The target is a bacterial carboxymuconolactone decarboxylase-like domain-containing protein.

Target sequence: MSYDIDEEKMAAGAAIVEKLGLLSKANPSLGDDLRAHTLQALFGTIWTRDGLELQQRSLITLTTLIALNREHELVLHFRGARNLGIDRATIEEVILHVAHYAGWPVAITASGVLDTVWKEMDEEMTQ

Starting minibinder sequence: MNLSLKEQYRLAKELYEKVGFGSDKESREKYEKEIRKVGLSEEQFKVIIALAEYFHYVNTGGKDPNARFVVV

A model of the two together, with the target as the first chain:
């Protein structure tokens, strides 16, 4: 079953992806339908809804990734959160909060990832 | 110039088919040069480039290891 392309939603998704800085080297294991669905449905339809601000959506995404111990995606979304203007102190409050609901080991992992990402982005700004 | 989202998609695709877009600097600069002639805002320009990345990924079947695409 082929996935129908919605041109408007594809472009809307590209706009969100650009704001978050979520372009990375391709993962060749993903099929075309999943790639199109990610761009137009996740980013073009969900992330563009008025019910939450982009920053709120970013914090929800971070919370989910922390709780599921998704380190690779967490790197990308910590960068995305910073690109949206979310400061480190706010993210640290999220990590502390999640520690009490999802467990301390995932929170400790997230804290380490945050430190690495923030240092890398700080170095990018001085160069 | 201010294109609607649908028009941005169509322009990105038409120029991809006409000019090409790849992972190398020369191919990217060629595509960027053509888009710059339209006189779009920087926001719209960046959207079109992100779409070109997507078209390149799909067109190569994911076999270009230097292609960029959305990671969730």
């Amino acid at each position: 079953m082929s996935y129908d392309i919605d041109e408007e939603k594809m472009a809307a998704g590209a706009a969100i992806v650009e704001k978050l800085g979520l372009l990375s080297k391709a993962n060749p294991s993903l099929g075309d339908d999943l790639r199109a669905h990610t761009l137009q449905a996740l980013f073009g339809t969900i992330w563009t809804r008025d019910g939450l601000e982009l920053q709120q959506r970013s914090l929800i995404t971070l919370t989910t990734l922390i709780a599921l111990n998704r380190e690779h995606e967490l790197v990308l979304h910590f960068r995305g959160a910073r690109n949206l203007g979310i400061d480190r102190a706010t993210i640290e409050e999220v990590i502390l909060h999640v520690a009490h609901y999802a467990g301390w080991p995932v929170a400790i992992t997230a804290s380490g990832v945050l430190d690495t990402v923030w240092k890398e982005m700080d170095e990018e700004m001085t160069q | 110039m201010n294109l609607s989202l649908k028009e941005q998609y169509r322009l990105a695709k038409e120029l991809y088919e006409k000019v090409g877009f790849g992972s190398d600097k020369e191919s990217r600069e060629k595509y960027e040069k053509e888009i710059r002639k339209v006189g779009l805002s920087e926001e719209q320009f960046k959207v079109i480039i992100a779409l070109a990345e997507y078209f390149h990924y799909v067109n190569t079947g994911g076999k270009d290891p230097n292609a960029r695409f959305v990671v969730v």

All structures and binding effects described here are computational predictions, not experimental measurements.

## Design 1: I35L

Binder I35 sits in helix 2 and makes no lasting contact with the target. Does I35L favour binding or disfavour it?

Prediction: Neither, it seems. Leucine also stays clear of the target, which probably explains the tolerance. Elsewhere, binder Y57 loses a hydrogen bond to the backbone of target L30 at no apparent cost. The starting design remains the running best.

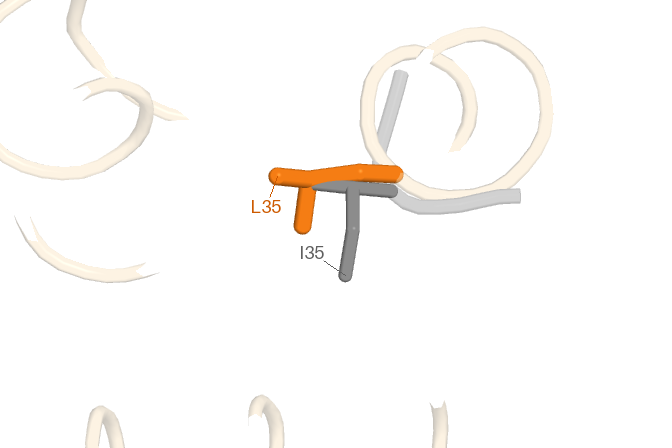
I35L, with the old side chain gray and the new one orange; target residues, blue in close-ups, are too distant to appear here. Here and below, any dashes link polar atoms that lie close in one sampled model; only those that persist from model to model count as bonds in the text.

## Design 2: Y9H

In binder helix 1, Y9 rests against target I5, E7 and M10. Does Y9H strengthen binding?

Prediction: No, binding gets much weaker. The binder can no longer be placed reliably on the target, so there are no new contacts to interpret. Histidine may be too small and polar to cover this patch. Y9 stays.

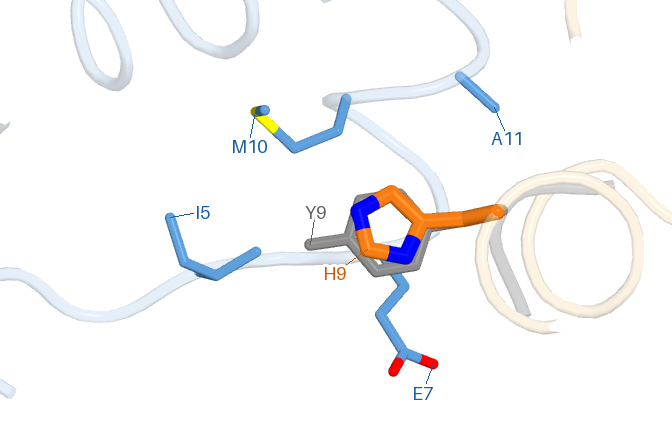
Y9H beside target I5, E7, M10 and A11.

## Design 3: Y57V

Binder Y57, in helix 3, touches target A26 and R35 and forms hydrogen bonds with R35 and the backbone of target L30. Up, down or flat: how does Y57V affect binding?

Prediction: Up, by a lot. Valine gives up the hydrogen bonds and keeps only the packing against R35. The bulky tyrosine may crowd the neighbouring target loop, costing more than its polar contacts repay. Y57V enters the running best.

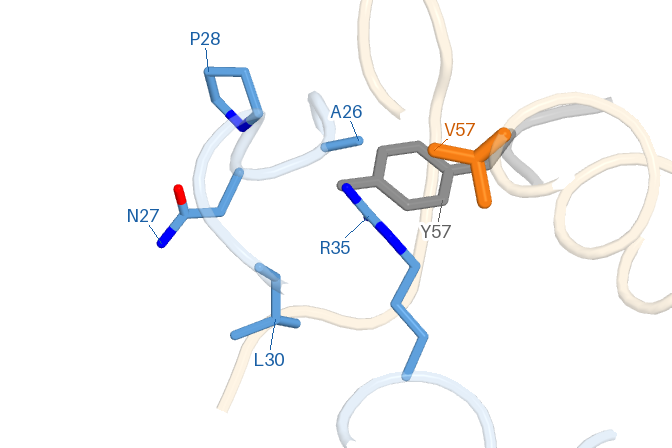
Y57V with target A26, N27, P28, L30 and R35.

## Design 4: K46Y

Binder K46, also in helix 3, lies against target E18. If the running best acquires K46Y, which way does binding move?

Prediction: Probably nowhere. Tyrosine still touches E18, while binder A50 gains contact with target A14 and binder Y54 loses target A36. A positive charge seems dispensable here in this design. The substitution is not kept.

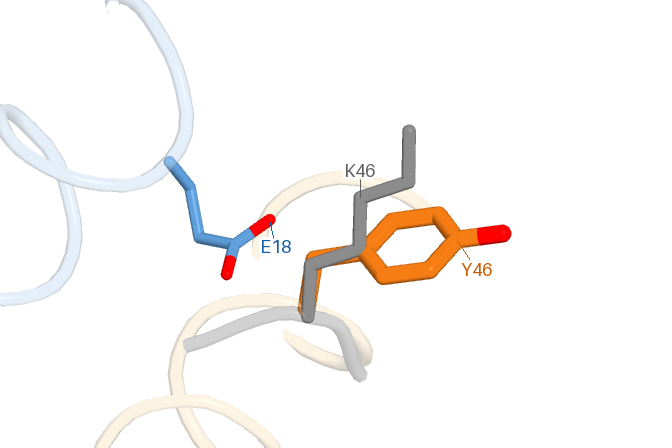
K46Y next to target E18.

## Design 5: G62T

G62, in the binder loop after helix 3, only grazes target P28 and R35. Does G62T favour binding or disfavour it?

Prediction: Apparently neither. Threonine settles against P28, but this small gain may be offset by losing glycine's backbone freedom. The running best keeps G62.

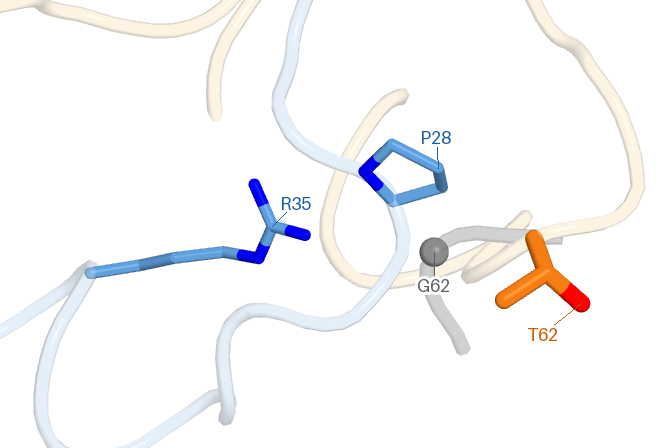
G62T near target P28 and R35.

## Design 6: Y9E

Binder Y9 spans the hydrophobic target residues I5 and M10 as well as the acidic E7. Does Y9E strengthen binding?

Prediction: No, it weakens binding greatly. Glutamate loses I5 and M10 and puts its negative charge close to that of E7. Binder V70 gains contact with target T38, but lost packing and charge repulsion probably dominate. Together with Y9H, this suggests a need for a large, fairly hydrophobic ring. Y9 is retained.

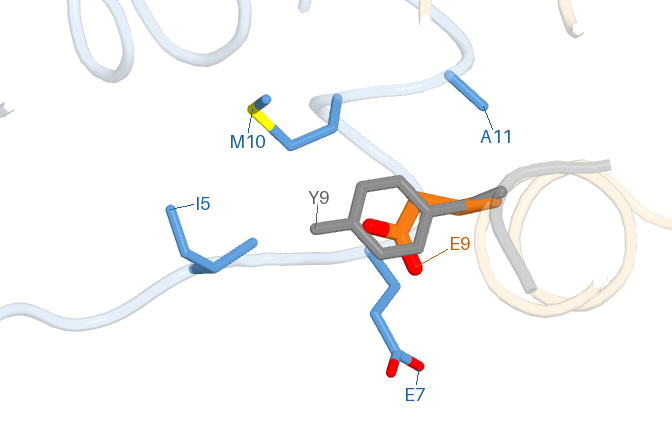
Y9E with target I5, E7, M10 and A11.

## Design 7: L5V

Binder L5, in helix 1, nestles against target E8, A11 and A12. Does L5V send binding up, send it down or leave it flat?

Prediction: Down. Valine touches only E8, apparently lacking the reach to cover the alanines. Elsewhere, binder V70 picks up target T38 and binder Y54 loses target A36. L5 stays.

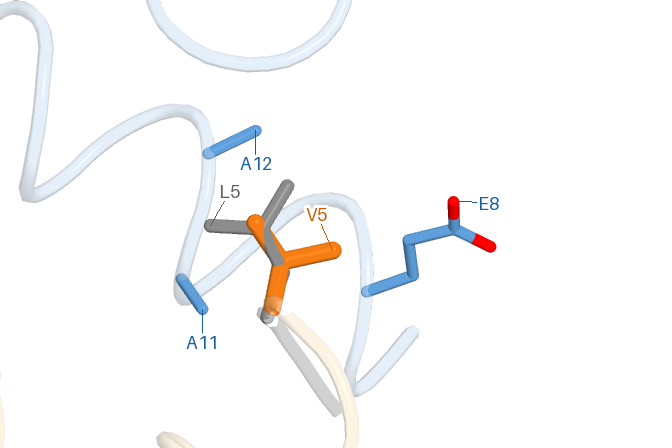
L5V facing target E8, A11 and A12.

## Design 8: K6L

Next along binder helix 1, K6 just brushes target E7 and E8. Were the running best to acquire K6L, where would binding go?

Prediction: Most likely it stays flat. Leucine leans on E7, perhaps trading a loose electrostatic attraction for a little packing. The running best is unchanged.

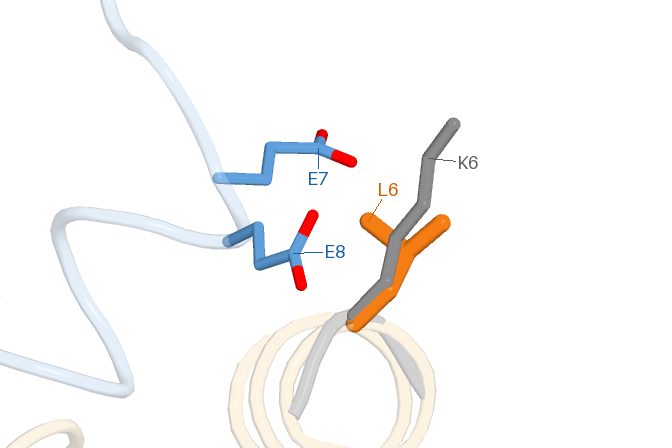
K6L beside target E7 and E8.

## Design 9: L5I

Binder L5 contacts target E8, A11 and A12, and isoleucine offers the same volume in a different shape. Does L5I favour binding or disfavour it?

Prediction: It strongly disfavours it. Isoleucine touches the same residues, so the contacts do not explain the drop. Like valine, it branches right next to the backbone, which may suit this helix or its fit to the target poorly. Leucine remains.

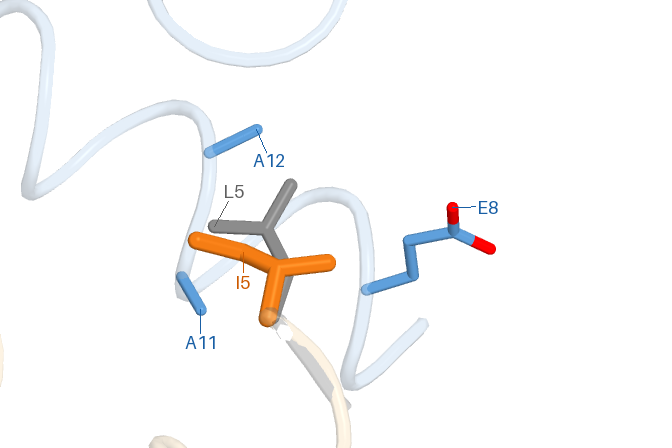
L5I with target E8, A11 and A12.

## Design 10: A50I

In binder helix 3, the small A50 touches only target E18. Does A50I strengthen binding?

Prediction: Yes, it does. Isoleucine reaches target A14, V17 and L23 as well as E18. Binder K46 also gains a salt bridge with E18, and binder V70 meets target T38 and L39. The larger side chain probably fills hydrophobic space that alanine leaves empty. A50I joins Y57V in the running best.

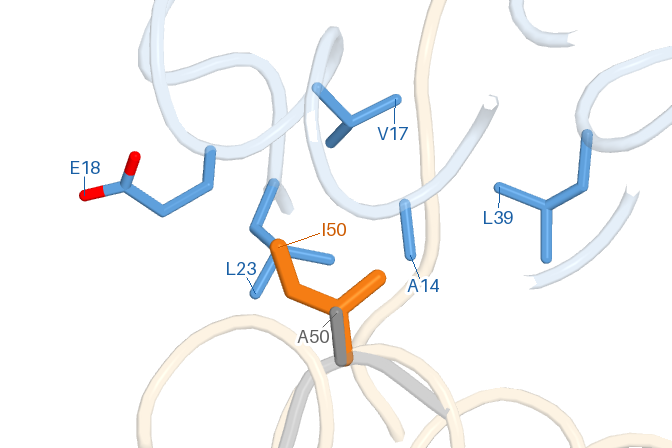
A50I among target A14, V17, E18, L23 and L39.

## Design 11: R68N

R68, in the binder's C-terminal loop, lies along target L23 and S24 and hydrogen-bonds to the L23 backbone. Up, down or flat: what does R68N do to binding?

Prediction: Up. Asparagine still touches L23 and forms a hydrogen bond with target K25. The loop resettles too: binder G62 and N66 gain backbone hydrogen bonds to target N27 and K25, respectively, and binder F69 shifts from target A26 to K25. Binder A67 loses its backbone pairing with A26, and binder V58 leaves target D32.

A short, neutral amide plausibly suits the neighbourhood of the positive K25 better than arginine does. R68N is carried forward.

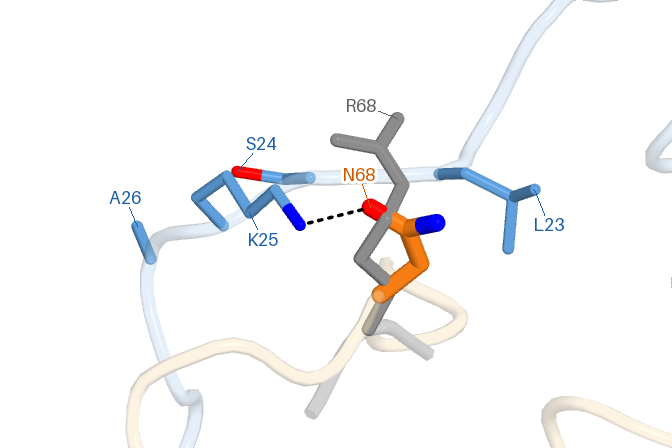
R68N alongside target L23, S24, K25 and A26.

## Design 12: V57Y

Binder V57 rests on target R35. If V57Y restores the original tyrosine, now in the company of I50 and N68, which way does binding move?

Prediction: Sharply downward, most likely. Tyrosine regains its hydrogen bonds to target R35 and the L30 backbone, but binder N66 and N68 lose theirs to target K25, and binder F69 leaves target P28. As in the earlier comparison, the ring seems to interfere with the fit around the target loop. V57 stays.

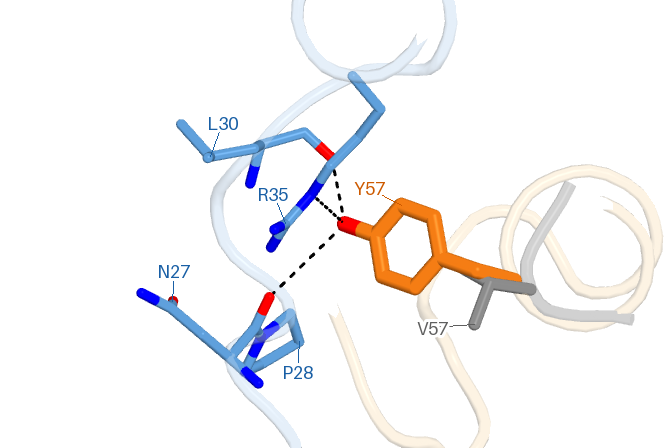
V57Y near target N27, P28, L30 and R35.

## Design 13: V71S

Near the end of the binder's tail, V71 pairs its backbone with target L22 and touches target L22, S24 and L76. Does V71S favour binding or disfavour it?

Prediction: It disfavours it. Serine keeps the backbone pairing and the L76 contact and adds a hydrogen bond to S24, but no longer packs against L22. Binder G62, N66 and N68 also lose their hydrogen bonds to the target loop. A hydrophobic side chain beside the leucines probably helps anchor the tail, and V71 is kept.

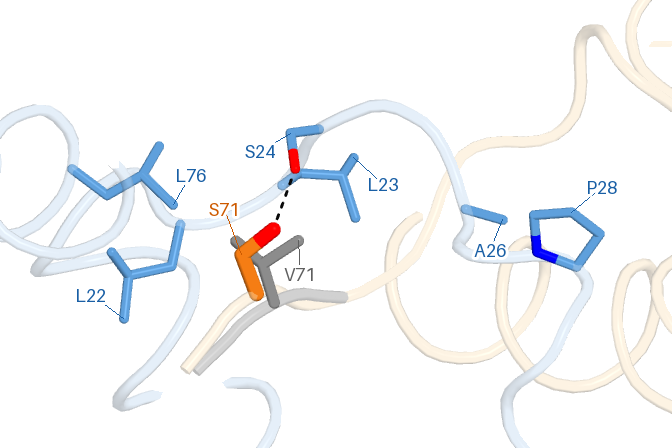
V71S with nearby target residues including L22, S24 and L76.

## Design 14: L51F

Binder L51, in helix 3, sits against target M10, A11 and A14. Does L51F strengthen binding?

Prediction: No, binding gets weaker. Phenylalanine has the same partners, so the contacts alone give no reason. A rigid, larger ring may fit less comfortably between the helices. L51 remains.

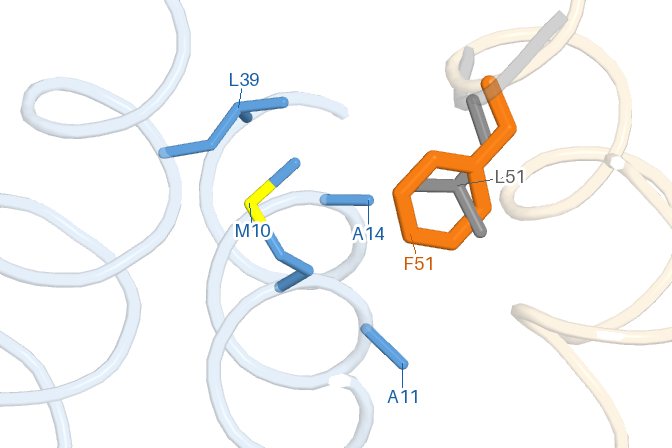
L51F facing target M10, A11, A14 and L39.

## Design 15: K6D

In the running best, binder K6 now lies against target E7. Is binding up, down or flat with K6D?

Prediction: Far down. Aspartate touches target E8 instead, and the distant hydrogen bonds from binder G62, N66 and N68 to the target disappear. Since neutral leucine is tolerated in an earlier design, repulsion from E7 and E8 is a likelier cause than the loss of lysine itself. K6 stays.

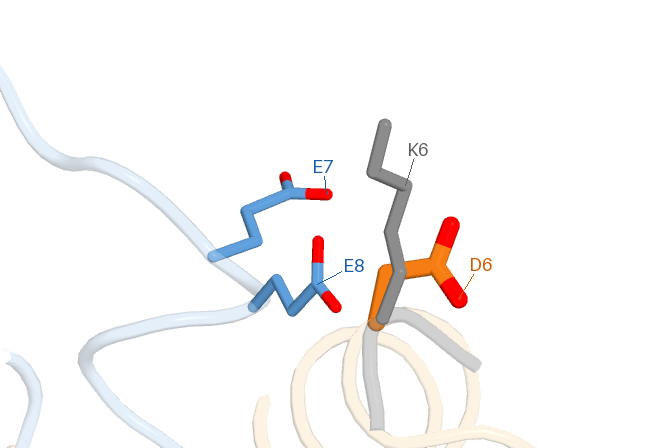
K6D next to target E7 and E8.

## Design 16: Y54R

From binder helix 3, Y54 contacts target M10, R35, A36 and L39. Suppose the running best acquires Y54R: in which direction does binding move?

Prediction: Downward, most likely. Arginine keeps M10 and A36 but loses R35 and L39, while binder V70 moves from target L39 to F43. A positive side chain is probably a poor match for a largely hydrophobic site bordered by another arginine. The substitution is dropped.

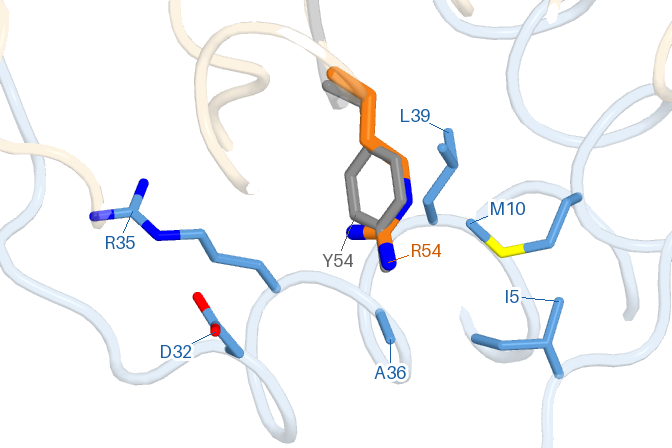
Y54R among target residues including M10, R35, A36 and L39.

## Design 17: Y54W

Binder Y54's contacts with target M10, R35, A36 and L39 come from an aromatic side chain, and tryptophan is a larger one. Does Y54W favour binding or disfavour it?

Prediction: It disfavours it. Tryptophan reaches out to target M1 and I5 but loses L39. Among other shifts, binder R10 stops packing against target E7, and binder G62 and N66 lose their hydrogen bonds to the target. Both replacements for Y54 give up L39, suggesting that tyrosine's particular fit matters more than extra surface. Y54 is retained.

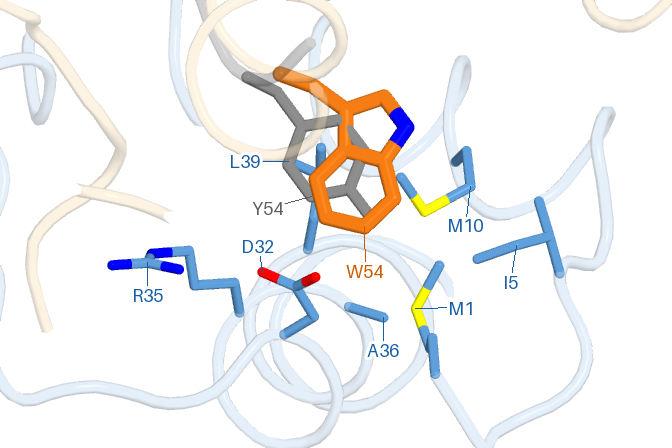
Y54W with target residues including M1, I5, M10, R35 and L39.

## The final design

The best design overall carries A50I, Y57V and R68N. It is predicted to bind far better than the starting design, and its interface is modelled with confidence.

Final sequence: MNLSLKEQYRLAKELYEKVGFGSDKESREKYEKEIRKVGLSEEQFKVIIILAEYFHVVNTGGKDPNANFVVV

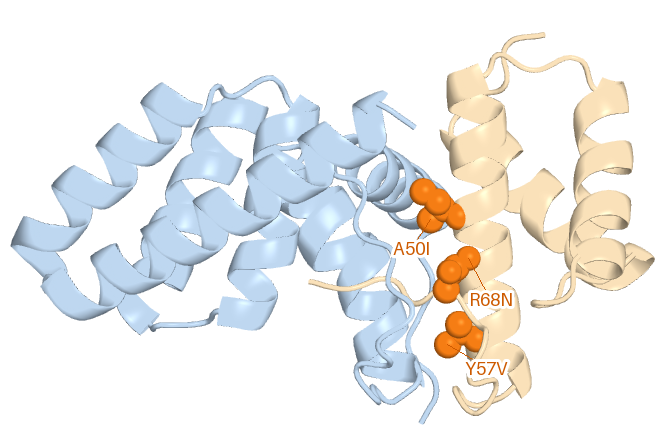
The final complex, with the target pale blue, the binder pale orange and the side chains changed by A50I, Y57V and R68N as orange spheres.

## What this target wants

Along the target's first helix, the predictions favour hydrophobic side chains of closely matched shape. Binder L5 covers target A11 and A12, binder Y9 covers target I5 and M10, and binder V47, I50 and L51 meet the stretch from target M10 to E18. Binder Y54 links that helix to the one bearing target R35 and L39. At the edges, binder R10 and K46 form salt bridges with target E7 and E18, though no design isolates the value of those bridges.

Around the target loop from L22 to P28, the predictions favour a compact valine at binder position 57, a short, neutral hydrogen-bonding side chain at 68 and a hydrophobic one at 71. The backbones of binder F69 and V71 pair directly with that loop.

On the binder, the predictions argue against acidic residues at 6 or 9, histidine at 9, valine or isoleucine at 5, phenylalanine at 51, arginine or tryptophan at 54, tyrosine at 57 and serine at 71. Those last two both add hydrogen bonds of their own yet lower predicted binding, so a polar contact seems worth having here only when the surrounding fit is preserved.